# Fitting a nanobody to a helical surface of CzcR

This site on CzcR, an HTH-type transcriptional regulator from the Bacillus cereus group, posed a problem of mixed chemistry. Its helices set aromatic and aliphatic side chains among lysines, an arginine and glutamates, so a binder had to cover greasy patches without stranding the charges beside them.

Target sequence: MNVFDFKVFTYVARLNSISLAAKELHMTQPAITHIINKLEKRYAITLFDRSRQGTILTENGKEFLVGVNRLLMEYEKLEETAFQLKNKSLYKIVLYKLN

Starting nanobody: QVQLVESGGGLVQPGGSLRLSCAASGFDIGFYSMNWYRQVPGQGLEWVTSIGVWGAKRYADSVKGRFTVSRDNPKSTVSLQMNSLKPEDTGVYYCMARGDMNPDIYHWGQGTQVTVSS

Predicted complex (target, then binder):
Amino acid sequence: MNVFDFKVFTYVARLNSISLAAKELHMTQPAITHIINKLEKRYAITLFDRSRQGTILTENGKEFLVGVNRLLMEYEKLEETAFQLKNKSLYKIVLYKLN
Amino acid sequence: QVQLVESGGGLVQPGGSLRLSCAASGFDIGFYSMNWYRQVPGQGLEWVTSIGVWGAKRYADSVKGRFTVSRDNPKSTVSLQMNSLKPEDTGVYYCMARGDMNPDIYHWGQGTQVTVSS
Repeated sequence: MNVFDFKVFTYVARLNSISLAAKELHMTQPAITHIINKLEKRYAITLFDRSRQGTILTENGKEFLVGVNRLLMEYEKLEETAFQLKNKSLYKIVLYKLN
Repeated sequence: QVQLVESGGGLVQPGGSLRLSCAASGFDIGFYSMNWYRQVPGQGLEWVTSIGVWGAKRYADSVKGRFTVSRDNPKSTVSLQMNSLKPEDTGVYYCMARGDMNPDIYHWGQGTQVTVSS
């Protein structure tokens, strides 16, 4: 279980659609489905309900999302810290006329 | 059509405040880190601040404690509150969006002028 799996969960949750998440993440739908199934099995909870108009969070899924969002915020802070240490506060010059 | 439009720039005296806004259209900023850069006269383009997809904020040392970045994903906007402005903050401020899972994808705004003059 890794941070990438939690990010995939948040993309599906925001888009209410495995197919839209697949497009946004540049992944296949089976790969996303596999990750969601792995999370649900790991924690023994149902995170999504696949009725009607797509893939919608269950009530347990909504509670889980709150925790996942907090986790990903802390991971984002760690990645920012690592970037600063690696680059020694280096600033990049970017031309104004980029396409 | 993807677009970022900055606004809120202007002329202000040292010690004053300004609030910049960046309005995004044509894409969902919820999947992008949002960044502010500035072009300072006589210097290159310099990074000012970033706010991540999950809300982690970073600031250049030169602006920490004076500037505050925020995002409003439902309104597709990013804001930069600039307090205690100094003449060295003068420049053209650019909003930039960079894909979280696809960091090679990025979009730039046209910039807004901020002038801090004594």

Nothing was measured in a lab: every structure and every outcome was a computed prediction. Residues are numbered sequentially along each chain, not by an antibody scheme.

In the starting model, the binder's CDR1 lay against target Tyr11, Arg14, Leu15 and Glu24, CDR2 gathered around target Glu76, and CDR3 reached target Phe4, Lys7 and Leu25. Each trial mutated the best design so far, called the incumbent.

## The three loops and the Glu76 region

Trial 1 considered p.Phe31Ile/p.Asp100Gln. Relative to the incumbent, predicted affinity was lowered. In CDR1, Ile31 kept most of the phenylalanine's partners but no longer reached target Leu15. In CDR3, neutral Gln100 gave up the salt bridge to target Lys7 and the hydrogen bond to target Tyr11. Either mutation could have been responsible, and neither was kept.

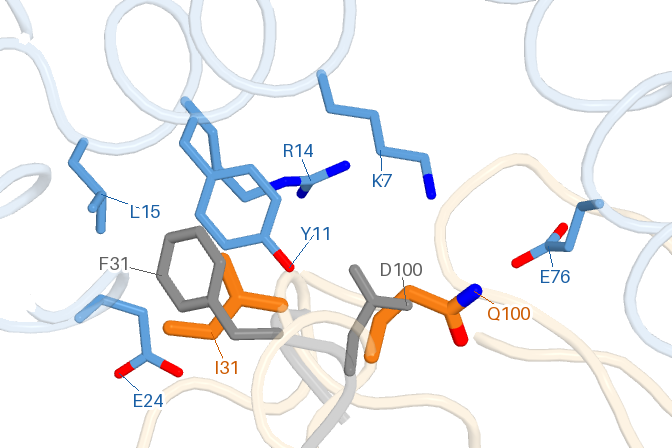
Mutations p.Phe31Ile/p.Asp100Gln with target Lys7, Tyr11, Arg14 and Leu15, showing old side chains in gray, new ones in orange and target residues in blue. Throughout, dashed lines are the polar contacts of just the one model drawn; some don't hold up in repeat predictions, and the text doesn't count them.

For the p.Ala56Pro/p.Ile105Thr variant in trial 2, modelled affinity fell. Ala56 in CDR2 had hydrogen-bonded through its backbone to target Glu76. Proline, which has no amide hydrogen to donate, rested on target Met73 instead, in a shifted pose. That was a plausible cause, although Thr105 in CDR3 also lost a glancing contact with target His26.

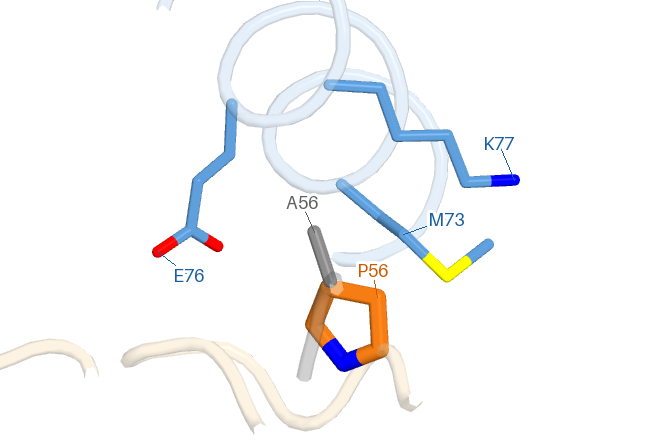
Mutation p.Ala56Pro with target Met73, Glu76 and Lys77.

Trial 3 set p.Phe31Arg/p.Val53Asp against the incumbent, and the advantage in predicted binding went heavily to the incumbent. The variant could not be placed reliably, so only the old contacts offered clues. Binder Arg31 would have brought positive charge toward target Arg14, and Asp53 in CDR2 negative charge toward target Glu76, suggesting repulsion at either spot.

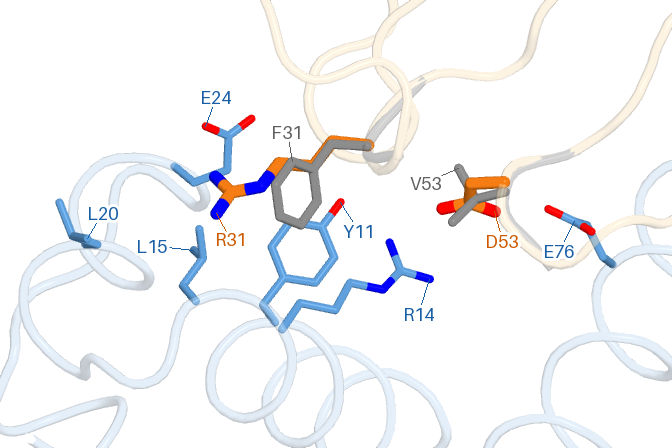
The p.Phe31Arg/p.Val53Asp variant laid onto the earlier pose, with target Tyr11, Arg14, Glu24 and Glu76.

## CDR2 against the Asn69–Glu80 helix

Trial 4 assessed p.Trp54Ile/p.Gly55Ile/p.Ile105Asp; the binder was predicted to underperform the incumbent. Binder Trp54 had spanned target Lys7, Asn69, Leu72, Met73 and Glu76, whereas isoleucine reached only Asn69. Binder positions 54 and 55 lost their backbone bonds to target Glu76, and Asp105 found no lasting partner. The pose shifted, drawing binder Phe31 off target Arg14 and Leu15. The branched isoleucines may have fitted the loop poorly.

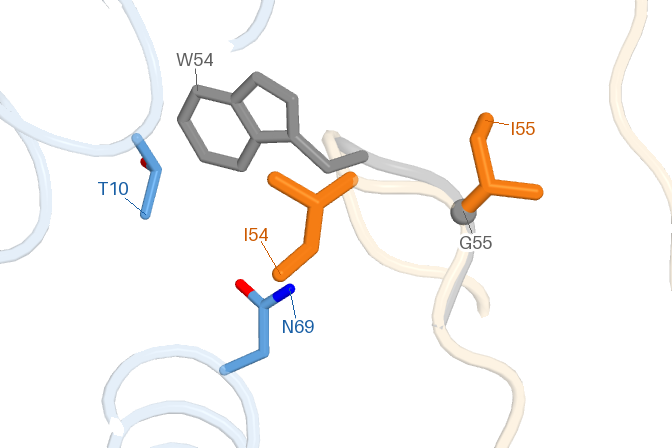
Mutations p.Trp54Ile/p.Gly55Ile with target Thr10 and Asn69, the old binder laid onto the new pose.

Trial 5 considered p.Trp54Tyr. Predicted affinity was raised, and the variant became the incumbent. In a shifted pose, binder Tyr54 left target Lys7 and Asn69 but still covered Leu72, Met73 and Glu76 and kept its backbone bond. It also hydrogen-bonded to target Thr10. A smaller ring with a polar tip apparently suited this version of the loop.

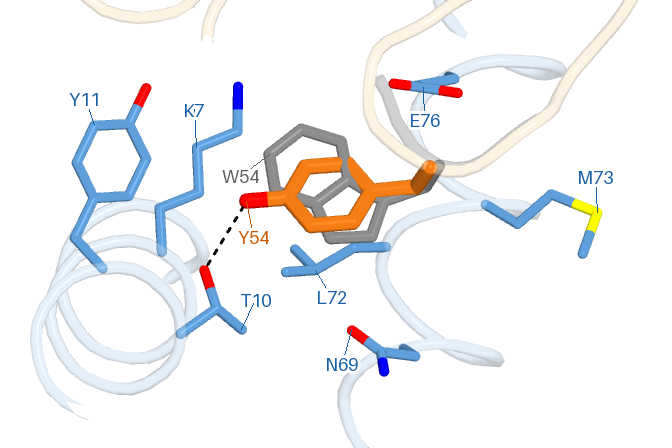
Mutation p.Trp54Tyr with target Thr10, Leu72, Met73 and Glu76.

For the p.Asp28Ser/p.Tyr54Ile variant in trial 6, computed affinity fell sharply. Position 28 in CDR1 had no stable contact before or after. Binder Ile54 lay against target Asn69, Leu72 and Met73 but made no bond to Thr10, and the backbone bonds from binder positions 54–56 to target Glu76 disappeared. As in trial 4, this suggested that a ring helped seat CDR2, though neither trial isolated the isoleucine.

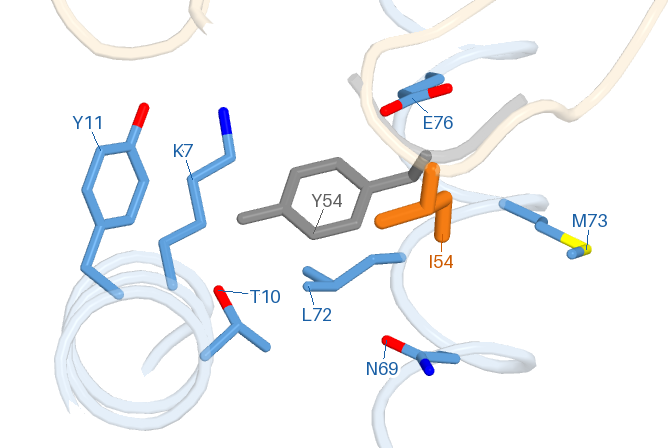
Mutation p.Tyr54Ile with target Thr10, Asn69, Leu72, Met73 and Glu76.

Trial 7 set p.Gly30Ser/p.Gly52Lys/p.Ala56Val against the incumbent, and the advantage in predicted binding went to the variant. Ser30 in CDR1 hydrogen-bonded to target Arg14, and Lys52 in CDR2 lay against the oppositely charged target Glu76; the glycines had only grazed these partners. Binder Val56 kept its backbone bond and extended its packing to target Glu80. As the pose shifted, binder Tyr54 switched its hydrogen bond from target Thr10 to Asn69. All three mutations were carried forward, with their separate contributions unknown.

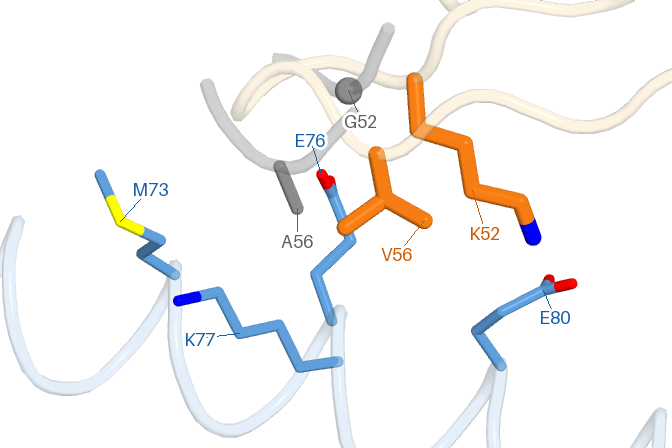
Mutations p.Gly52Lys/p.Ala56Val with target Met73, Glu76, Lys77 and Glu80.

## Aromatic positions across the interface

Trial 8 assessed p.Phe31Tyr/p.Met101Trp; the binder was predicted to underperform the incumbent. Binder Tyr31 kept the phenylalanine's partners. In CDR3, Trp101 gained a hydrogen bond to the backbone of target Leu25 but lost methionine's contact with target Lys7. Binder Asn102 released target Glu24, and binder Gly55 and Val56 lost their bonds to target Glu76. The rigid indole may have fitted less easily than flexible methionine, but it was not tested alone.

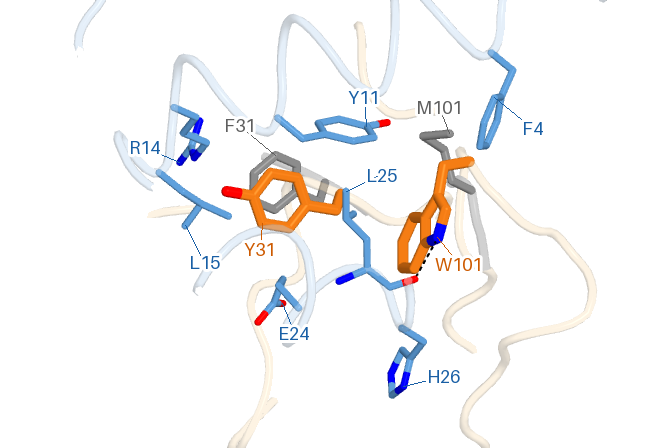
Mutations p.Phe31Tyr/p.Met101Trp with target Phe4, Tyr11, Arg14, Glu24 and Leu25.

Trial 9 considered p.Tyr54His. Predicted affinity was neither clearly raised nor lowered, so tyrosine stayed. Binder His54 covered the same residues and exchanged the hydrogen bond to target Asn69 for one to target Glu76. Another flat, polar ring seemed able to do the same job.

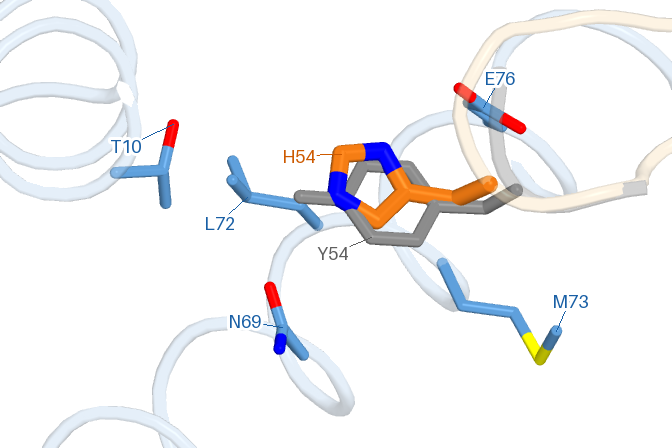
Mutation p.Tyr54His with target Asn69, Leu72, Met73 and Glu76.

For the p.Tyr32Asn variant in trial 10, modelled affinity fell steeply. Tyr32 in CDR1 had only brushed target Glu24, and asparagine made no lasting contact, so direct interactions did not explain the drop. The pose shifted, breaking the incumbent's salt bridge from binder Asp28 to target Arg14 and parting binder Tyr54 from target Asn69. The ring may have braced the binder's own loops.

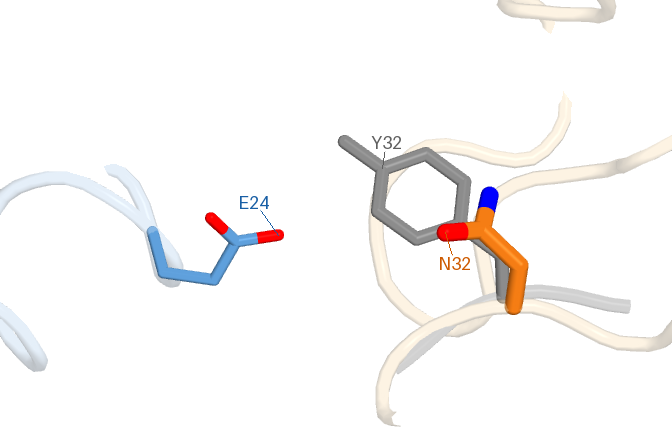
Mutation p.Tyr32Asn with target Glu24.

## CDR3 near Glu24–His26, and the CDR2 side

Trial 11 set p.Asp100Tyr/p.Asn102Ser against the incumbent, which held a large advantage in predicted binding. In a different pose, binder Tyr100 lay on target Lys7 and Tyr11 and hydrogen-bonded to Thr10, but the salt bridge to Lys7 was gone. Binder Ser102 lost asparagine's bond to the backbone of target Glu24. The new contacts apparently could not replace these polar links.

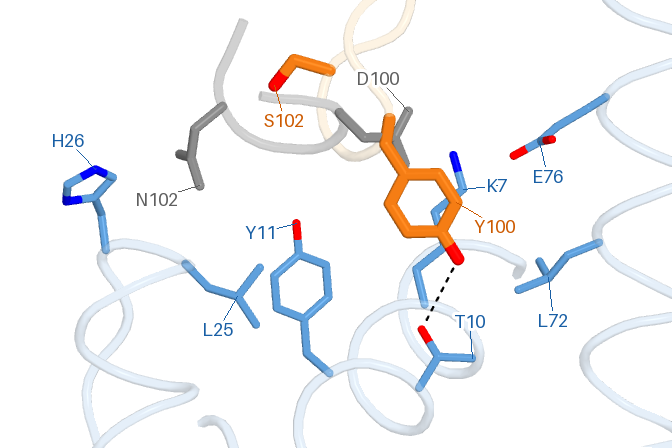
Mutations p.Asp100Tyr/p.Asn102Ser with target Lys7, Thr10, Tyr11 and His26.

Trial 12 assessed p.Val56Ile; the binder was predicted to perform like the incumbent, and valine stayed. Binder Ile56 kept the backbone bond to target Glu76 and the packing against Glu76, Lys77 and Glu80. Its extra carbon found no new partner.

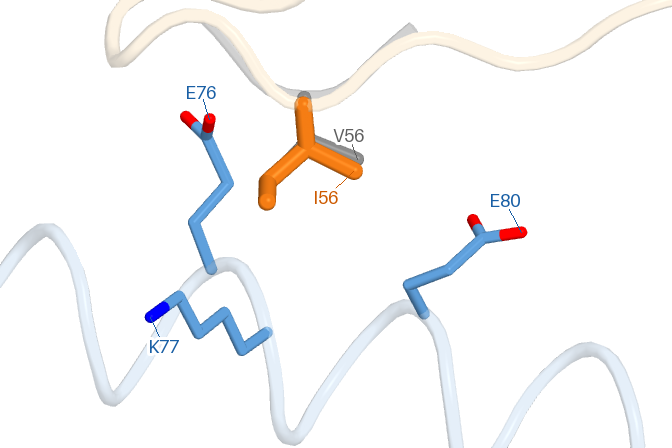
Mutation p.Val56Ile with target Glu76, Lys77 and Glu80.

Trial 13 considered p.Asn102Ser alone. Expected affinity was lowered. The shorter binder Ser102 lost the bond to the backbone of target Glu24 and merely skimmed target His26, suggesting that the amide's reach mattered. The drop was milder than in trial 11, implying that p.Asp100Tyr had added a cost there.

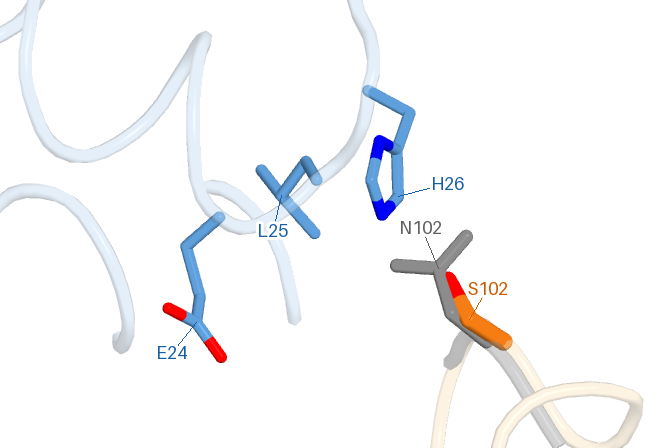
Mutation p.Asn102Ser with target Glu24, Leu25 and His26.

For the p.Asn102Lys variant in trial 14, predicted affinity fell a long way. Binder Lys102 leaned on target His26 instead of bonding to the Glu24 backbone, and the pose shifted. Lysine can donate hydrogen bonds, but it was probably too long to reproduce asparagine's geometry.

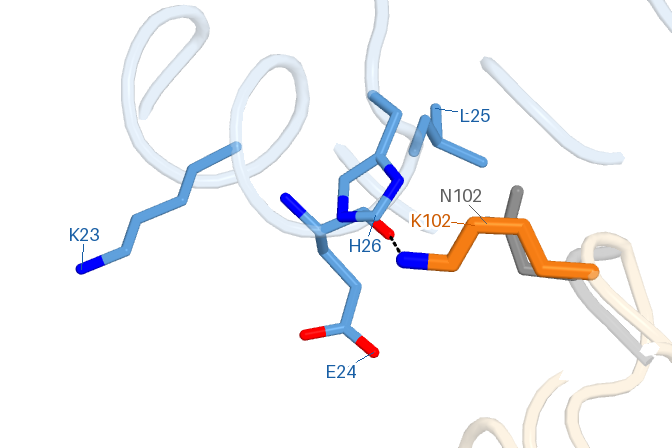
Mutation p.Asn102Lys with target Lys23, Glu24, Leu25 and His26.

Trial 15 set p.Tyr54Trp against the incumbent, and predicted binding was about tied, leaving tyrosine in place. Binder Trp54 kept tyrosine's contacts, including a hydrogen bond to target Asn69 that it had lacked at the start, and also touched target Lys7. Tyrosine's advantage in trial 5 therefore seemed to depend on the surrounding sequence.

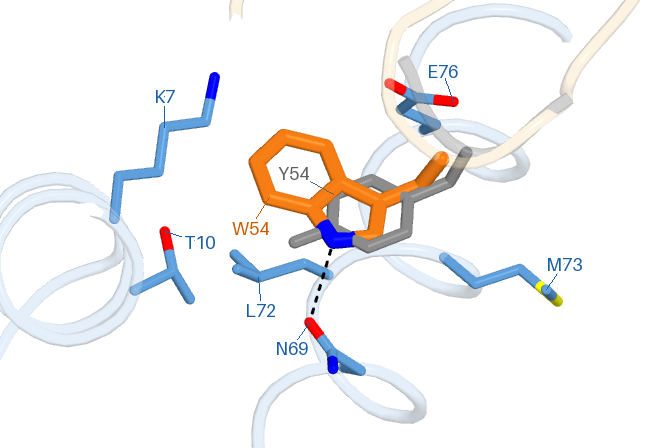
Mutation p.Tyr54Trp with target Lys7, Asn69, Leu72, Met73 and Glu76.

Trial 16 assessed p.Lys57Arg/p.Asn102Glu; the binder was predicted to underperform the incumbent by a wide margin. Arg57 in CDR2 lost only a faint contact with target Glu80. Binder Glu102 settled on target His26 without bonding to the Glu24 backbone, as expected of a carboxylate with no hydrogen to donate. Trials 13 and 14 made position 102 the likelier cause, without excluding position 57.

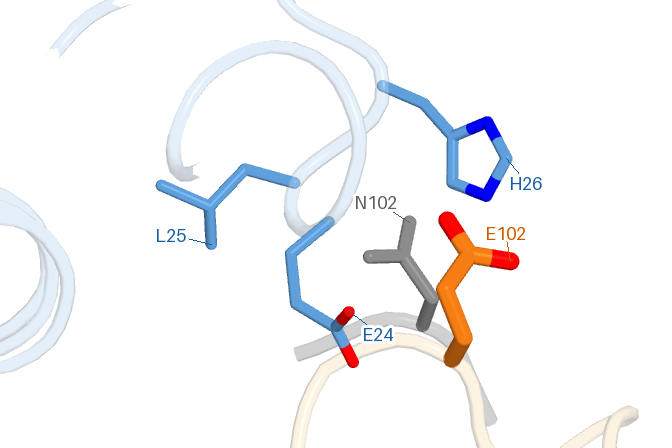
Mutation p.Asn102Glu with target Glu24, Leu25 and His26.

## The rim of the interface

Trial 17 considered p.Lys57Thr/p.Tyr106Lys. Predicted affinity was raised, and both mutations were kept. Binder Thr57 grazed target Glu80 just as lysine had, and position 106 in CDR3 had no persistent contact in either form. Binder Asp28 gained packing against target Arg14, but contacts at the mutated positions did not explain the gain.

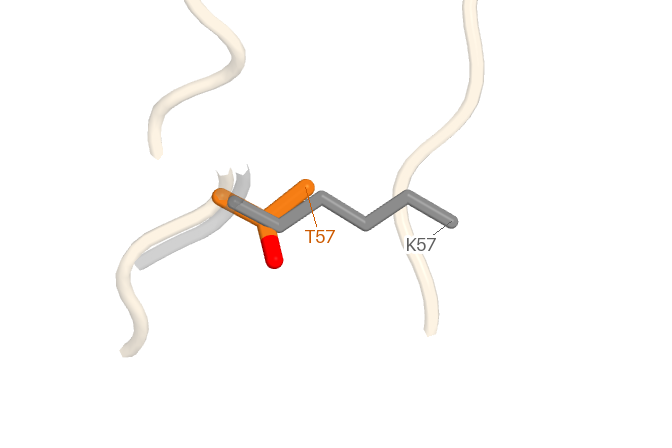
Mutation p.Lys57Thr, with no target residue close enough to be drawn.

## The whole interface

The best design came from trial 17 and carried p.Gly30Ser/p.Gly52Lys/p.Trp54Tyr/p.Ala56Val/p.Lys57Thr/p.Tyr106Lys. Its interface was modelled with confidence, and its predicted binding was far better than that of the starting nanobody.

Final sequence: QVQLVESGGGLVQPGGSLRLSCAASGFDISFYSMNWYRQVPGQGLEWVTSIKVYGVTRYADSVKGRFTVSRDNPKSTVSLQMNSLKPEDTGVYYCMARGDMNPDIKHWGQGTQVTVSS

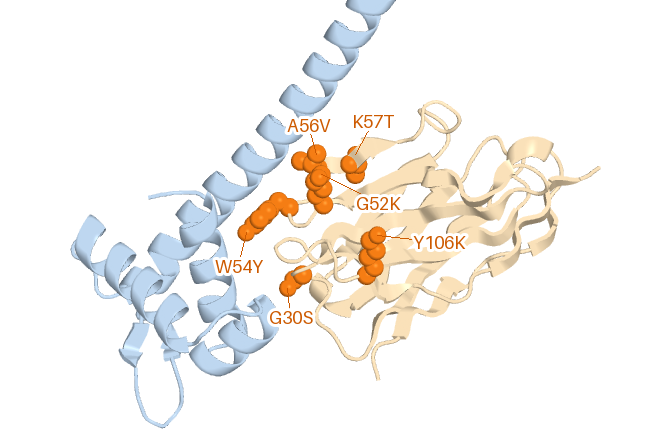
The whole final complex, with the target pale blue, the binder pale orange and side chains that differ from the start as orange spheres.

The predictions favored a CDR2 whose backbone at positions 53–56 hydrogen-bonded to target Glu76. Binder position 54 did best with an aromatic ring over target Leu72 and Met73, with tyrosine, histidine and tryptophan comparable in the later sequence. Valine or isoleucine served at binder position 56, and binder Arg58 paired with target Glu80.

In CDR1, they favored Phe31 on target Tyr11 and Leu15, acidic Asp28 and small, polar Ser30 around target Arg14, and Tyr32 despite its scant contact. In CDR3, they favored Asp100 opposite target Lys7, flexible Met101 among target Phe4, Tyr11 and Leu25, and especially the Asn102 amide against the backbone of target Glu24 and Leu25.

The clearest changes to avoid were asparagine at binder position 32 and every replacement tried for Asn102. Combined mutations also cast doubt on isoleucine at binder positions 54 or 55, proline at 56, tryptophan at 101, loss of the acid at 100, and like charges beside target Arg14 or Glu76.